The target is a bacterial DUF814 domain-containing protein.

Target sequence: MALARDYKIGNYPCPAGGCLLTDPGFSRRMKDLMAHSEITLNDIELLKVGRHFRLSHSCKIIIGRNKEENERILKLSKVGDLCFEPKEVMGPIGIGRGDFDQIAIFLACQIMARYSDGNNKVGIIYQRLPDGEKSLLRAKPMQNPELQNFRI

Starting binder sequence: SRERRREERRLLRQVLQILEDYSVEEIEANPELQRLFLEVLREMKRYEQDPETEPEPVYEAVERFNEAARNQ

Here is the predicted structure of the unmutated complex.
């Protein structure tokens, strides 16, 4: 009979187990998810990567910290998500999940601009996946005190 | 209430333990485990949203998941 850990196919994310149990950020993001949506397994996997911002009762944005996280977040994206990326400057990928109204899109673009190169209005392209029309918003970077209001 | 918050922490710990023991990929690849885990999440959500709910349905859903997982 194979060992118990051999039955856990996929990555073993932490030595000795227990990393999720001791990660208050993951617990906080899990509670946020349960409070605001029906839950899929994709949603839970997304909780493990990126910076998370609750923009409204109906939506959040997840922003990669580096190239590896950007790739992971894109791989986890679903039909109907919004994909945010900077135009013409370096910066992260953001995935918006849930129901975005105009205010939420604007907030998401300000947060994206905060993590992108540039220091005035930053062009942010957004698109409903997989093939929605691309739109452009120019947004000033959100400042850190305001950012805390949305950080999960 | 303080008692309910303590129970909530215990229940959440149960859910997180499943995610420590099994990756999402492992759960997703097994339709029975996927169904049972989503049931755990639904019961946990009910407990979070409705203060009149009891914790037993969450524990029972966790046990059904764990029993099925042992039989894999």
């Amino acid at each position: 009979m194979a060992l118990a850990r051999d039955y856990k196919i996929g990555n073993y994310p932490c030595p000795a187990g227990g990393c999720l149990l001791t990660d208050p950020g993951f617990s906080r993001r899990m509670k946020d998810l349960m409070a605001h949506s029906e839950i899929t397994l994709n949603d839970i996997e997304l909780l493990k990567v990126g910076r998370h911002f609750r923009l409204s009762h109906s939506c959040k944005i997840i922003i990669g910290r580096n190239k590896e996280e950007n790739e992971r977040i894109l791989k986890l994206s679903k039909v109907g998500d919004l994909c945010f990326e900077p135009k013409e400057v370096m910066g992260p990928i953001g995935i918006g999940r849930g129901d975005f109204d105009q205010i939420a899109i604007f907030l998401a673009c300000q947060i994206m601009a905060r993590y992108s190169d540039g220091n005035n209005k930053v062009g942010i392209i957004y698109q409903r996946l997989p093939d929605g029309e691309k739109s452009l918003l120019r947004a000033k970077p959100m400042q850190n005190p305001e950012l805390q209001n949305f950080r999960i | 209430s303080r008692e309910r918050r303590r129970e909530e922490r215990r229940l959440l710990r149960q859910v997180l333990q499943i995610l420590e023991d099994y990756s999402v990929e492992e759960i997703e690849a097994n339709p029975e485990l996927q169904r049972l885990f989503l049931e755990v999440l639904r019961e946990m959500k009910r407990y979070e949203q409705d203060p009149e709910t009891e914790p037993e349905p969450v524990y029972e859903a966790v046990e059904r998941f764990n029993e099925a997982a042992r039989n894999q």

All structures and binding effects described here are computed rather than measured, and they could be mistaken.

## Trial 1: position 45

The predicted verdict on changing binder lysine 45 to leucine is greatly reduced binding. Lys45, in the third helix, hydrogen-bonds to the backbone of target Ser37 and forms a salt bridge with target Glu38. Leucine can do neither, which may explain why the variant cannot be placed reliably on the target. The starting design remains the parent, the best design so far and the basis of the next trial.

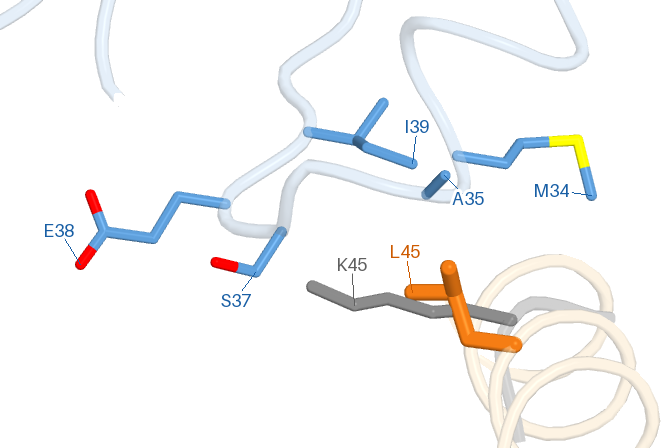
Lysine 45 to leucine near target Ser37 and Glu38, with the old side chain gray, the new one orange and target residues blue. The close-ups each come from a single predicted structure, whose polar contacts are dashed; the text counts only contacts that most of the models share.

## Trial 2: position 26

The glutamate 26 to serine mutation is predicted to spare affinity for the target. Binder Glu26, in the second helix, only grazes target Tyr7, and serine makes no lasting contact, so there appears to be little to lose. The parent is kept.

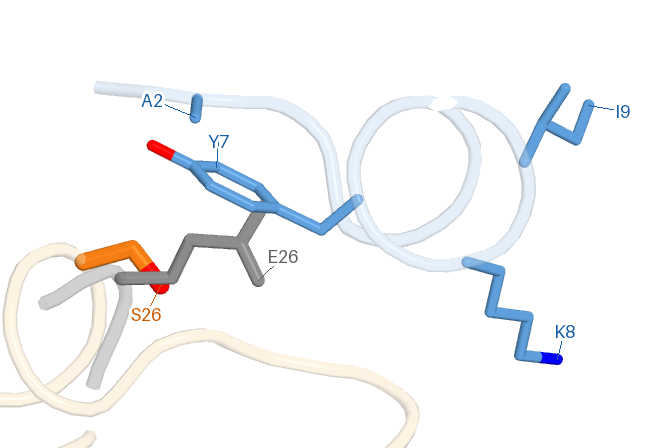
Glutamate 26 to serine near target Tyr7 and Lys8.

## Trial 3: positions 21 and 28

Once aspartate 21 is changed to lysine and glutamate 28 to valine, predicted affinity is much lower. In the parent, Asp21 has no stable partner, while Glu28 lies against target Leu41. The variant has no dependable binding mode, and either the charge reversal or the shorter, branched valine could be responsible. Both are discarded.

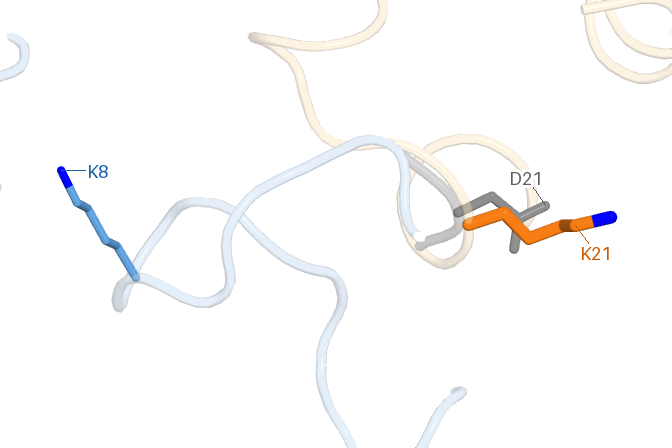
Aspartate 21 to lysine near target Lys8.

## Trial 4: positions 20 and 21

Changing glutamate 20 to aspartate and aspartate 21 to serine seems to enhance predicted affinity. Binder Glu20, in the first helix, hydrogen-bonds to the backbone of the target loop from Gly18 to Leu21. Asp20 keeps the bonds to Leu20 and Leu21 and rests against Cys14, Cys19 and Leu20, while binder Ser21 just brushes target Lys8. The shorter acid may fit the loop more snugly, although removing the neighbouring charge could also contribute. This variant becomes the parent.

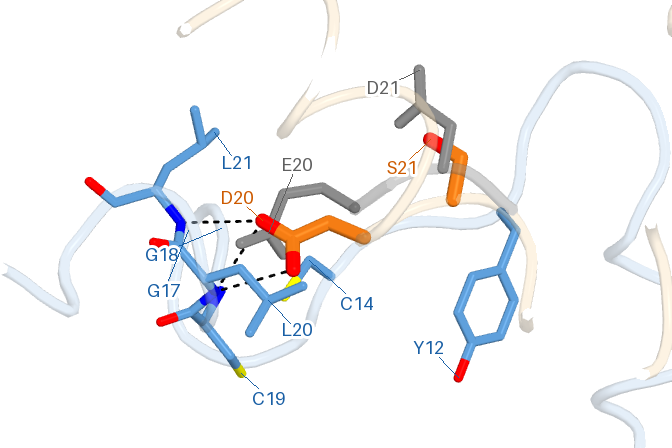
Glutamate 20 to aspartate and aspartate 21 to serine beside target Cys14 and Gly18 to Leu21.

## Trial 5: position 22

Modelled binding, given the change of tyrosine 22 to methionine, stays about level. Neither side chain at this binder loop position holds a contact with the target. Elsewhere, the salt bridge between binder Glu8 and target Lys31 disappears at no evident cost. Tyrosine is retained.

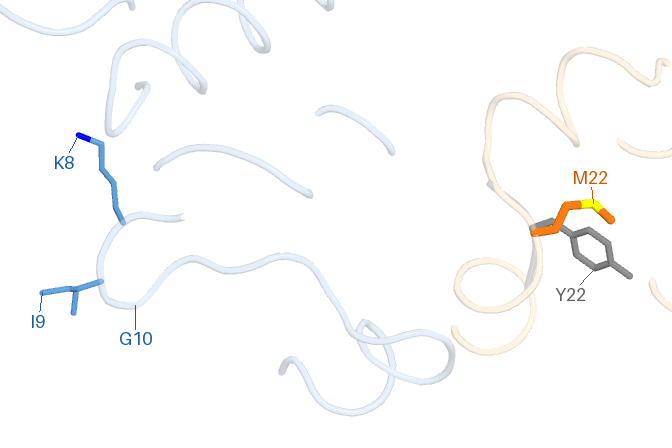
Tyrosine 22 to methionine near target Lys8, Ile9 and Gly10.

## Trial 6: position 28

The computed verdict on glutamate 28 to methionine is sharply reduced binding. Methionine leans on target Leu41 as glutamate does, and binder Asp20 even gains a contact with target Leu21, so the contacts do not explain the loss. Glu28 stays, and this result makes its replacement a plausible contributor to the outcome of trial 3.

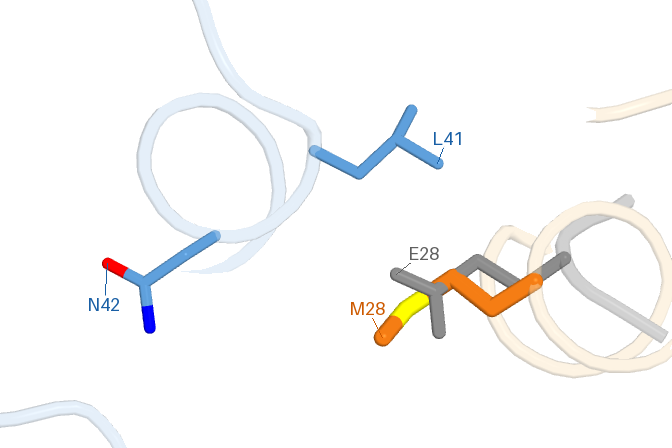
Glutamate 28 to methionine beside target Leu41 and Asn42.

## Trial 7: position 70

The arginine 70 to tryptophan mutation compromises predicted affinity for the target. Arg70, in the binder's fourth helix, has no persistent target contact, whereas Trp70 hydrogen-bonds through its backbone to target Lys8. An added bond is thus no guarantee of improvement, and the cause of the decline is unclear. The change is dropped.

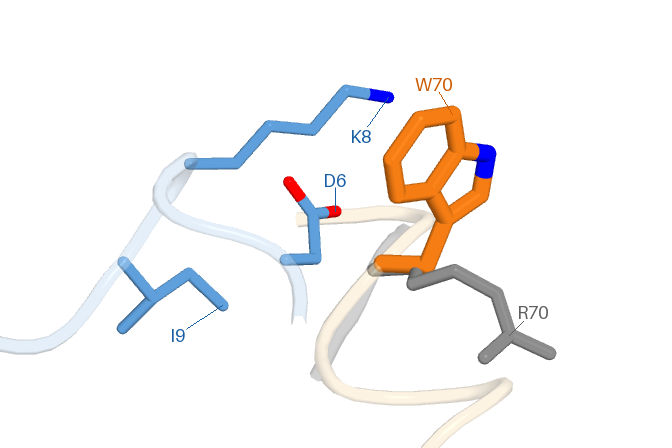
Arginine 70 to tryptophan near target Asp6, Lys8 and Ile9.

## Trial 8: positions 20 and 24

With aspartate 20 changed to methionine and valine 24 to asparagine, affinity is expected to be far lower. No reliable complex emerges. Methionine cannot reproduce the carboxylate's bonds to the backbone of target Leu20 and Leu21, and asparagine puts a polar group where Val24 meets target Leu41 and Glu45. Either could be costly, and neither is adopted.

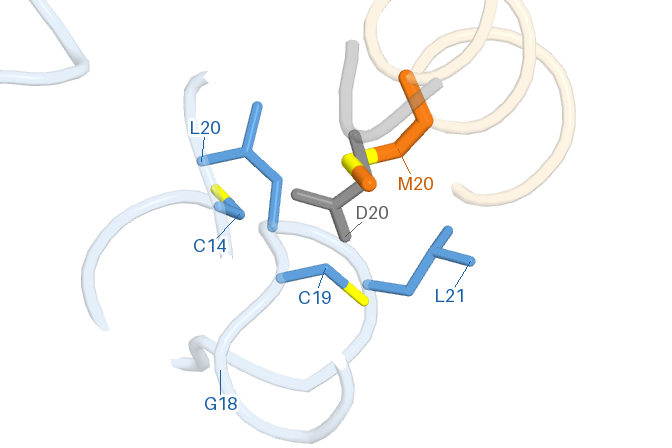
Aspartate 20 to methionine beside target Cys14, Cys19, Leu20 and Leu21.

## Trial 9: position 26

Changing glutamate 26 to aspartate seems to leave computed affinity intact. Neither acid engages the target consistently. Together with the serine of trial 2, this suggests that neither length nor charge matters much at this binder position. The parent is unchanged.

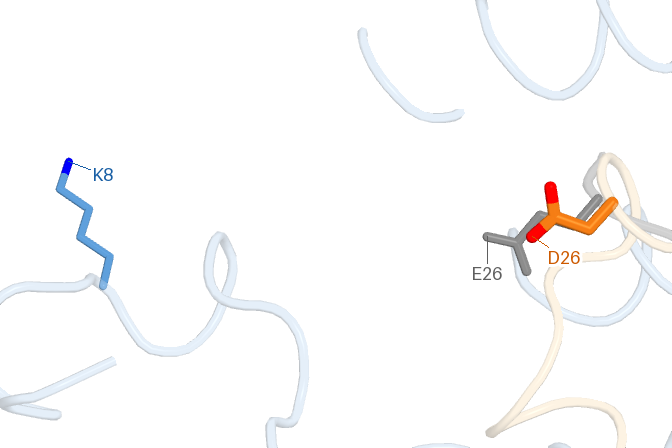
Glutamate 26 to aspartate near target Lys8.

## Trial 10: positions 20 and 45

Predicted binding drops steeply when aspartate 20 becomes tyrosine and lysine 45 becomes glutamate. The variant's placement is uncertain. Tyrosine puts a bulky ring where Asp20 bonds to the target loop, and glutamate cannot donate the hydrogen bond that Lys45 gives to the backbone of target Ser37. The two effects cannot be separated here, and both changes are set aside.

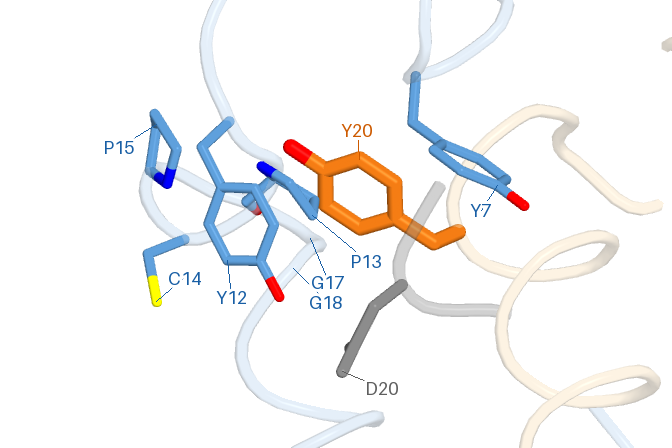
Aspartate 20 to tyrosine near target Tyr7, Tyr12, Cys14 and Gly18.

## Trial 11: position 16

The predicted verdict on leucine 16 to lysine is improved binding. Binder Leu16, in the first helix, sits against target Leu21 and Phe26. Lysine preserves those contacts, extends them to target Leu20 and hydrogen-bonds to target Ser27. Its long hydrocarbon stem probably stands in for leucine while its amine reaches a polar partner. Although binder Phe37 and Leu41 lose touch with target Ile44 and Ile39, respectively, Lys16 is carried forward into the new parent.

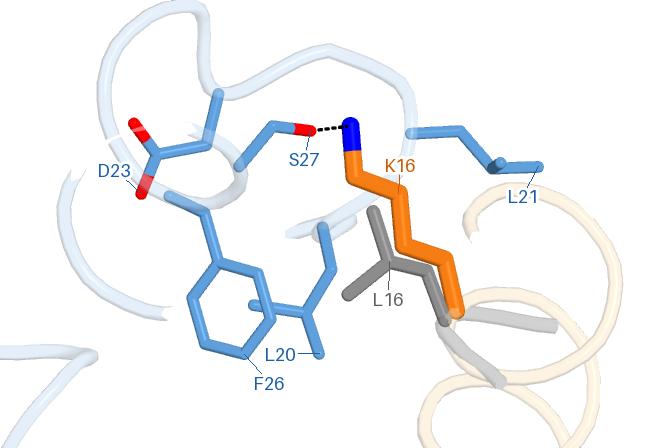
Leucine 16 to lysine beside target Leu20, Leu21, Phe26 and Ser27.

## Trial 12: positions 24 and 26

The paired mutation of valine 24 to isoleucine and glutamate 26 to asparagine severely compromises modelled affinity. It yields no trustworthy arrangement of the two chains. Binder Glu26 only skims target Asn11, and its position has tolerated other changes, so suspicion falls on the larger isoleucine crowding target Leu41 and Glu45. That change is not tested alone, however. The parent stands.

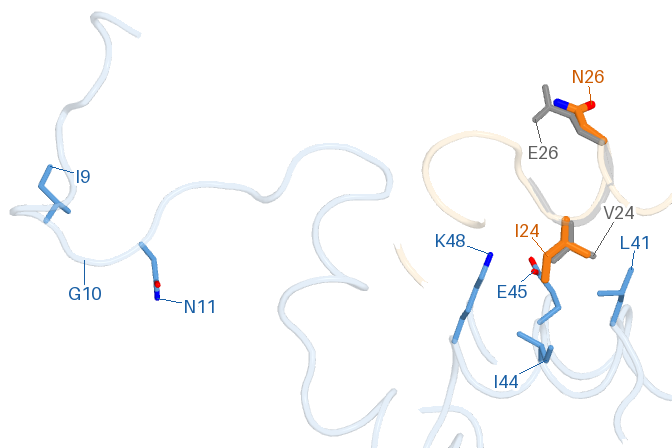
Valine 24 to isoleucine and glutamate 26 to asparagine near target Asn11, Leu41 and Glu45.

## Trial 13: position 20

Once aspartate 20 alone is changed to tyrosine, predicted affinity is much lower. The ring touches target Tyr7 and Leu21, but the hydrogen bonds to the backbone of target Leu20 and Leu21 are gone, and binder Gln17 loses its contact with Leu21. Aromatic packing appears to be a poor substitute for those bonds, so Asp20 is kept.

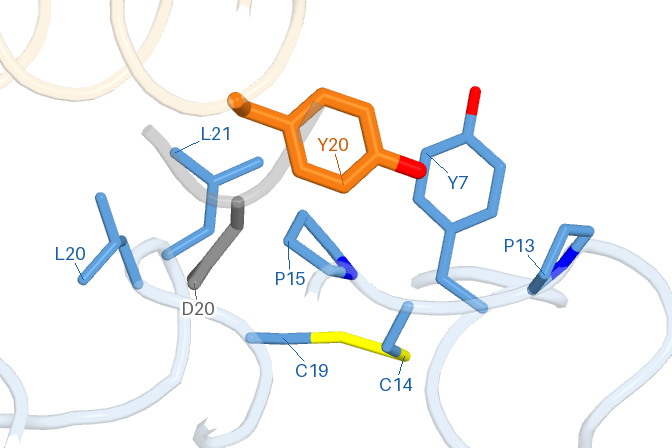
Aspartate 20 to tyrosine near target Tyr7, Cys19, Leu20 and Leu21.

## Trial 14: positions 20 and 33

Changing aspartate 20 to methionine and leucine 33 to isoleucine seems to diminish predicted affinity greatly. Met20 lies against target Tyr12, Cys19 and Leu20 and bonds through its own backbone to Tyr12, but forfeits the aspartate's hydrogen bonds. The binder shifts, and its Gln17 and Glu48 part from target Leu21 and Met34. Position 33 stays clear of the target with either residue, making methionine the likelier cause. Neither change is retained.

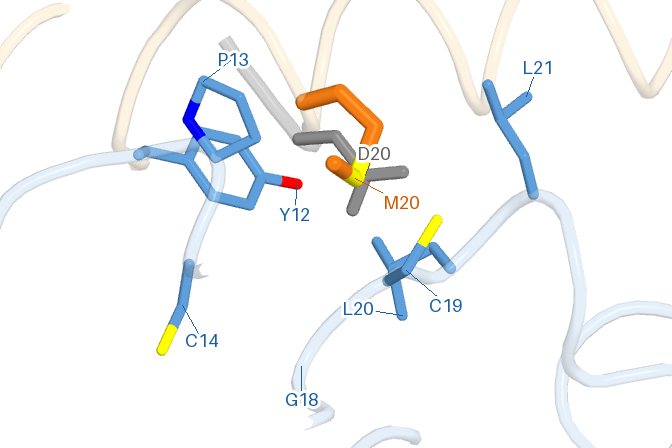
Aspartate 20 to methionine beside target Tyr12, Cys19, Leu20 and Leu21.

## Trial 15: positions 19 and 38

Computed binding, given leucine 19 to arginine and leucine 38 to isoleucine, drops heavily. In the parent, Leu19 nestles among target Leu20, Phe26 and Ile44, and Leu38 meets target Leu41. Forcing a charge into that hydrophobic cluster could explain why no convincing complex forms, though the altered branching at position 38 may also matter. Both leucines remain.

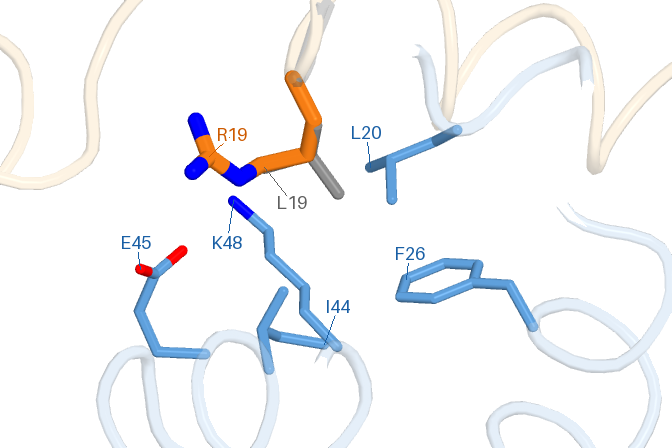
Leucine 19 to arginine, overlaid on the parent's pose, beside target Leu20, Phe26 and Ile44.

## Trial 16: positions 48 and 49

The modelled verdict on glutamate 48 to leucine with glutamine 49 to asparagine is greatly improved binding. In the binder's third helix, Glu48 touches target Met34, and Leu48 covers both Met34 and Lys31, whose hydrocarbon portions plausibly suit a nonpolar neighbour. Gln49 hardly reaches target Met34 and Ala35, whereas Asn49 hydrogen-bonds to the Met34 backbone.

The binder also resettles: its Val15 meets target Met30, and its Lys45 gains a bond to the Met34 backbone and a contact with target Ile39. The credit cannot be divided between the changes, and both enter the parent.

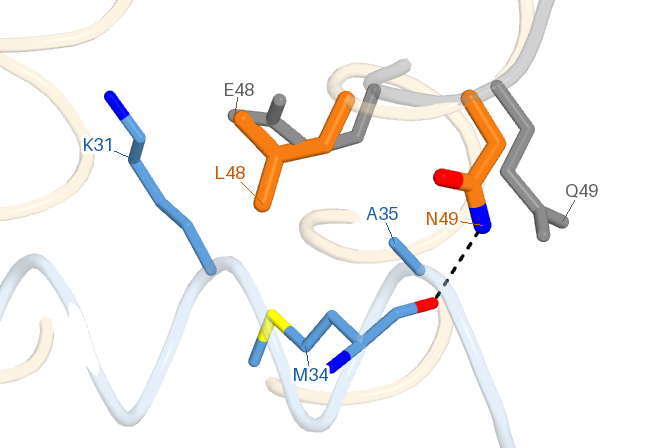
Glutamate 48 to leucine and glutamine 49 to asparagine beside target Lys31, Met34 and Ala35.

## Trial 17: positions 12 and 41

Mutating leucine 12 to glutamate and leucine 41 to alanine is predicted to compromise affinity badly. Glu12 keeps the leucine's contacts with target Met30 and Lys31 and adds a salt bridge to Lys31. Binder Ala41, however, touches target Ile39 in place of Met34 and Ile44. The binder moves, and its Leu38 and Lys45 separate from target Leu41 and Ile39. Lost hydrophobic bulk, a charge beside Met30, or both may outweigh the salt bridge. The variant is discarded.

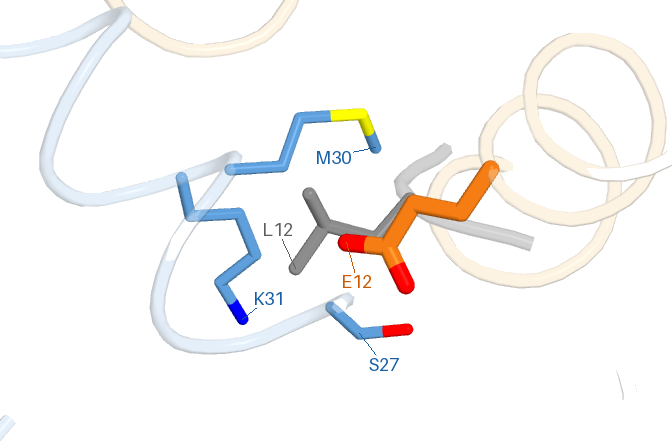
Leucine 12 to glutamate beside target Ser27, Met30 and Lys31.

## Trial 18: position 16

Once lysine 16 is changed to valine, expected affinity is lower. Valine still touches target Leu20, Leu21 and Phe26 but lacks the hydrogen bonds to Ser27 and the Leu20 backbone. The binder shifts, trading several contacts elsewhere. Since lysine outperforms both leucine and valine, its reach and polar tip probably account for its advantage. Lys16 stays.

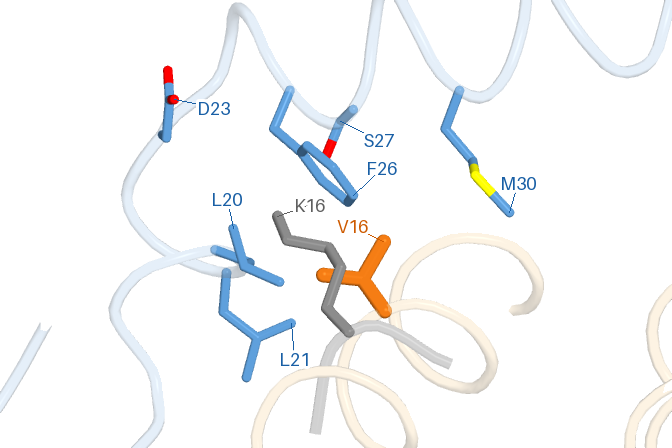
Lysine 16 to valine beside target Leu20, Leu21, Phe26 and Ser27.

## Trial 19: positions 17 and 20

Changing glutamine 17 and aspartate 20 both to phenylalanine seems to diminish predicted affinity. Phe17 keeps the contact with target Leu21 and adds Tyr12, while Phe20 meets target Tyr12, Cys19 and Leu21. Binder Lys16 gains a bond to the Leu21 backbone, but the aspartate's hydrogen bonds vanish and binder Leu19 leaves target Leu20. The result fits a preference for an acid at position 20, though the effect of Phe17 is not isolated. Neither is kept.

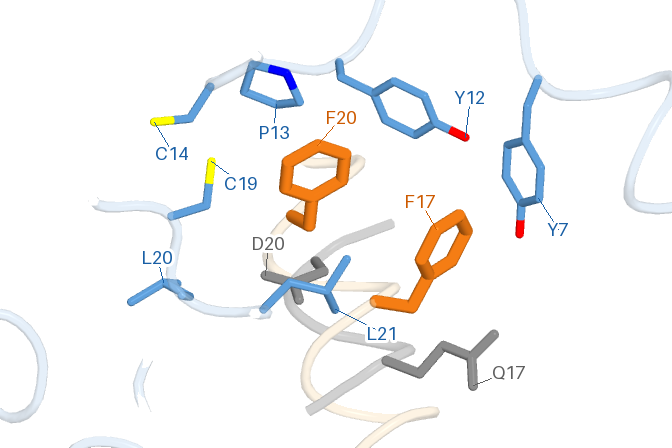
Glutamine 17 and aspartate 20 to phenylalanine near target Tyr12, Cys19 and Leu21.

## What the predictions favor

The best design is that of trial 16, which carries Lys16, Asp20, Ser21, Leu48 and Asn49. Its interface is modelled with confidence, and it is predicted to bind far better than the starting design.

Final binder sequence: SRERRREERRLLRQVKQILDSYSVEEIEANPELQRLFLEVLREMKRYLNDPETEPEPVYEAVERFNEAARNQ

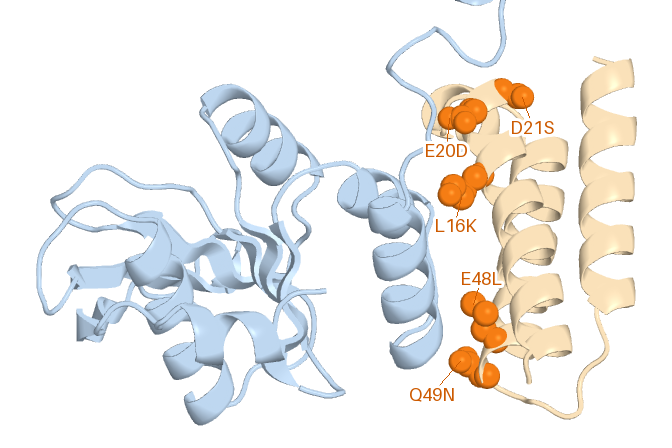
The final complex, with the target pale blue, the binder pale orange and side chains that differ from the start as orange spheres.

The predictions favor a hydrophobic centre flanked by hydrogen bonds to the target's backbone. At one side, binder position 20 suits a short acid that bonds to target Leu20 and Leu21, and position 16 suits a lysine that lies across Phe26 and reaches Ser27. At the other, Lys45 and the pairing of nonpolar Leu48 with polar Asn49 engage the surface around target Met34. Between them, binder Leu12, Leu19, Val24, Leu38 and Leu41 cover target Phe26, Met30, Met34, Leu41 and Ile44, although the evidence for keeping each comes from paired changes. Binder Glu28 is also best retained, for reasons the contacts leave open.

The changes to avoid are aromatic residues or methionine at binder position 20, loss of the lysine at 16 or 45, tryptophan at 70 and, more tentatively, added charge or altered size in the hydrophobic centre. Positions 22 and 26 tolerate the single changes tried but offer no predicted gain.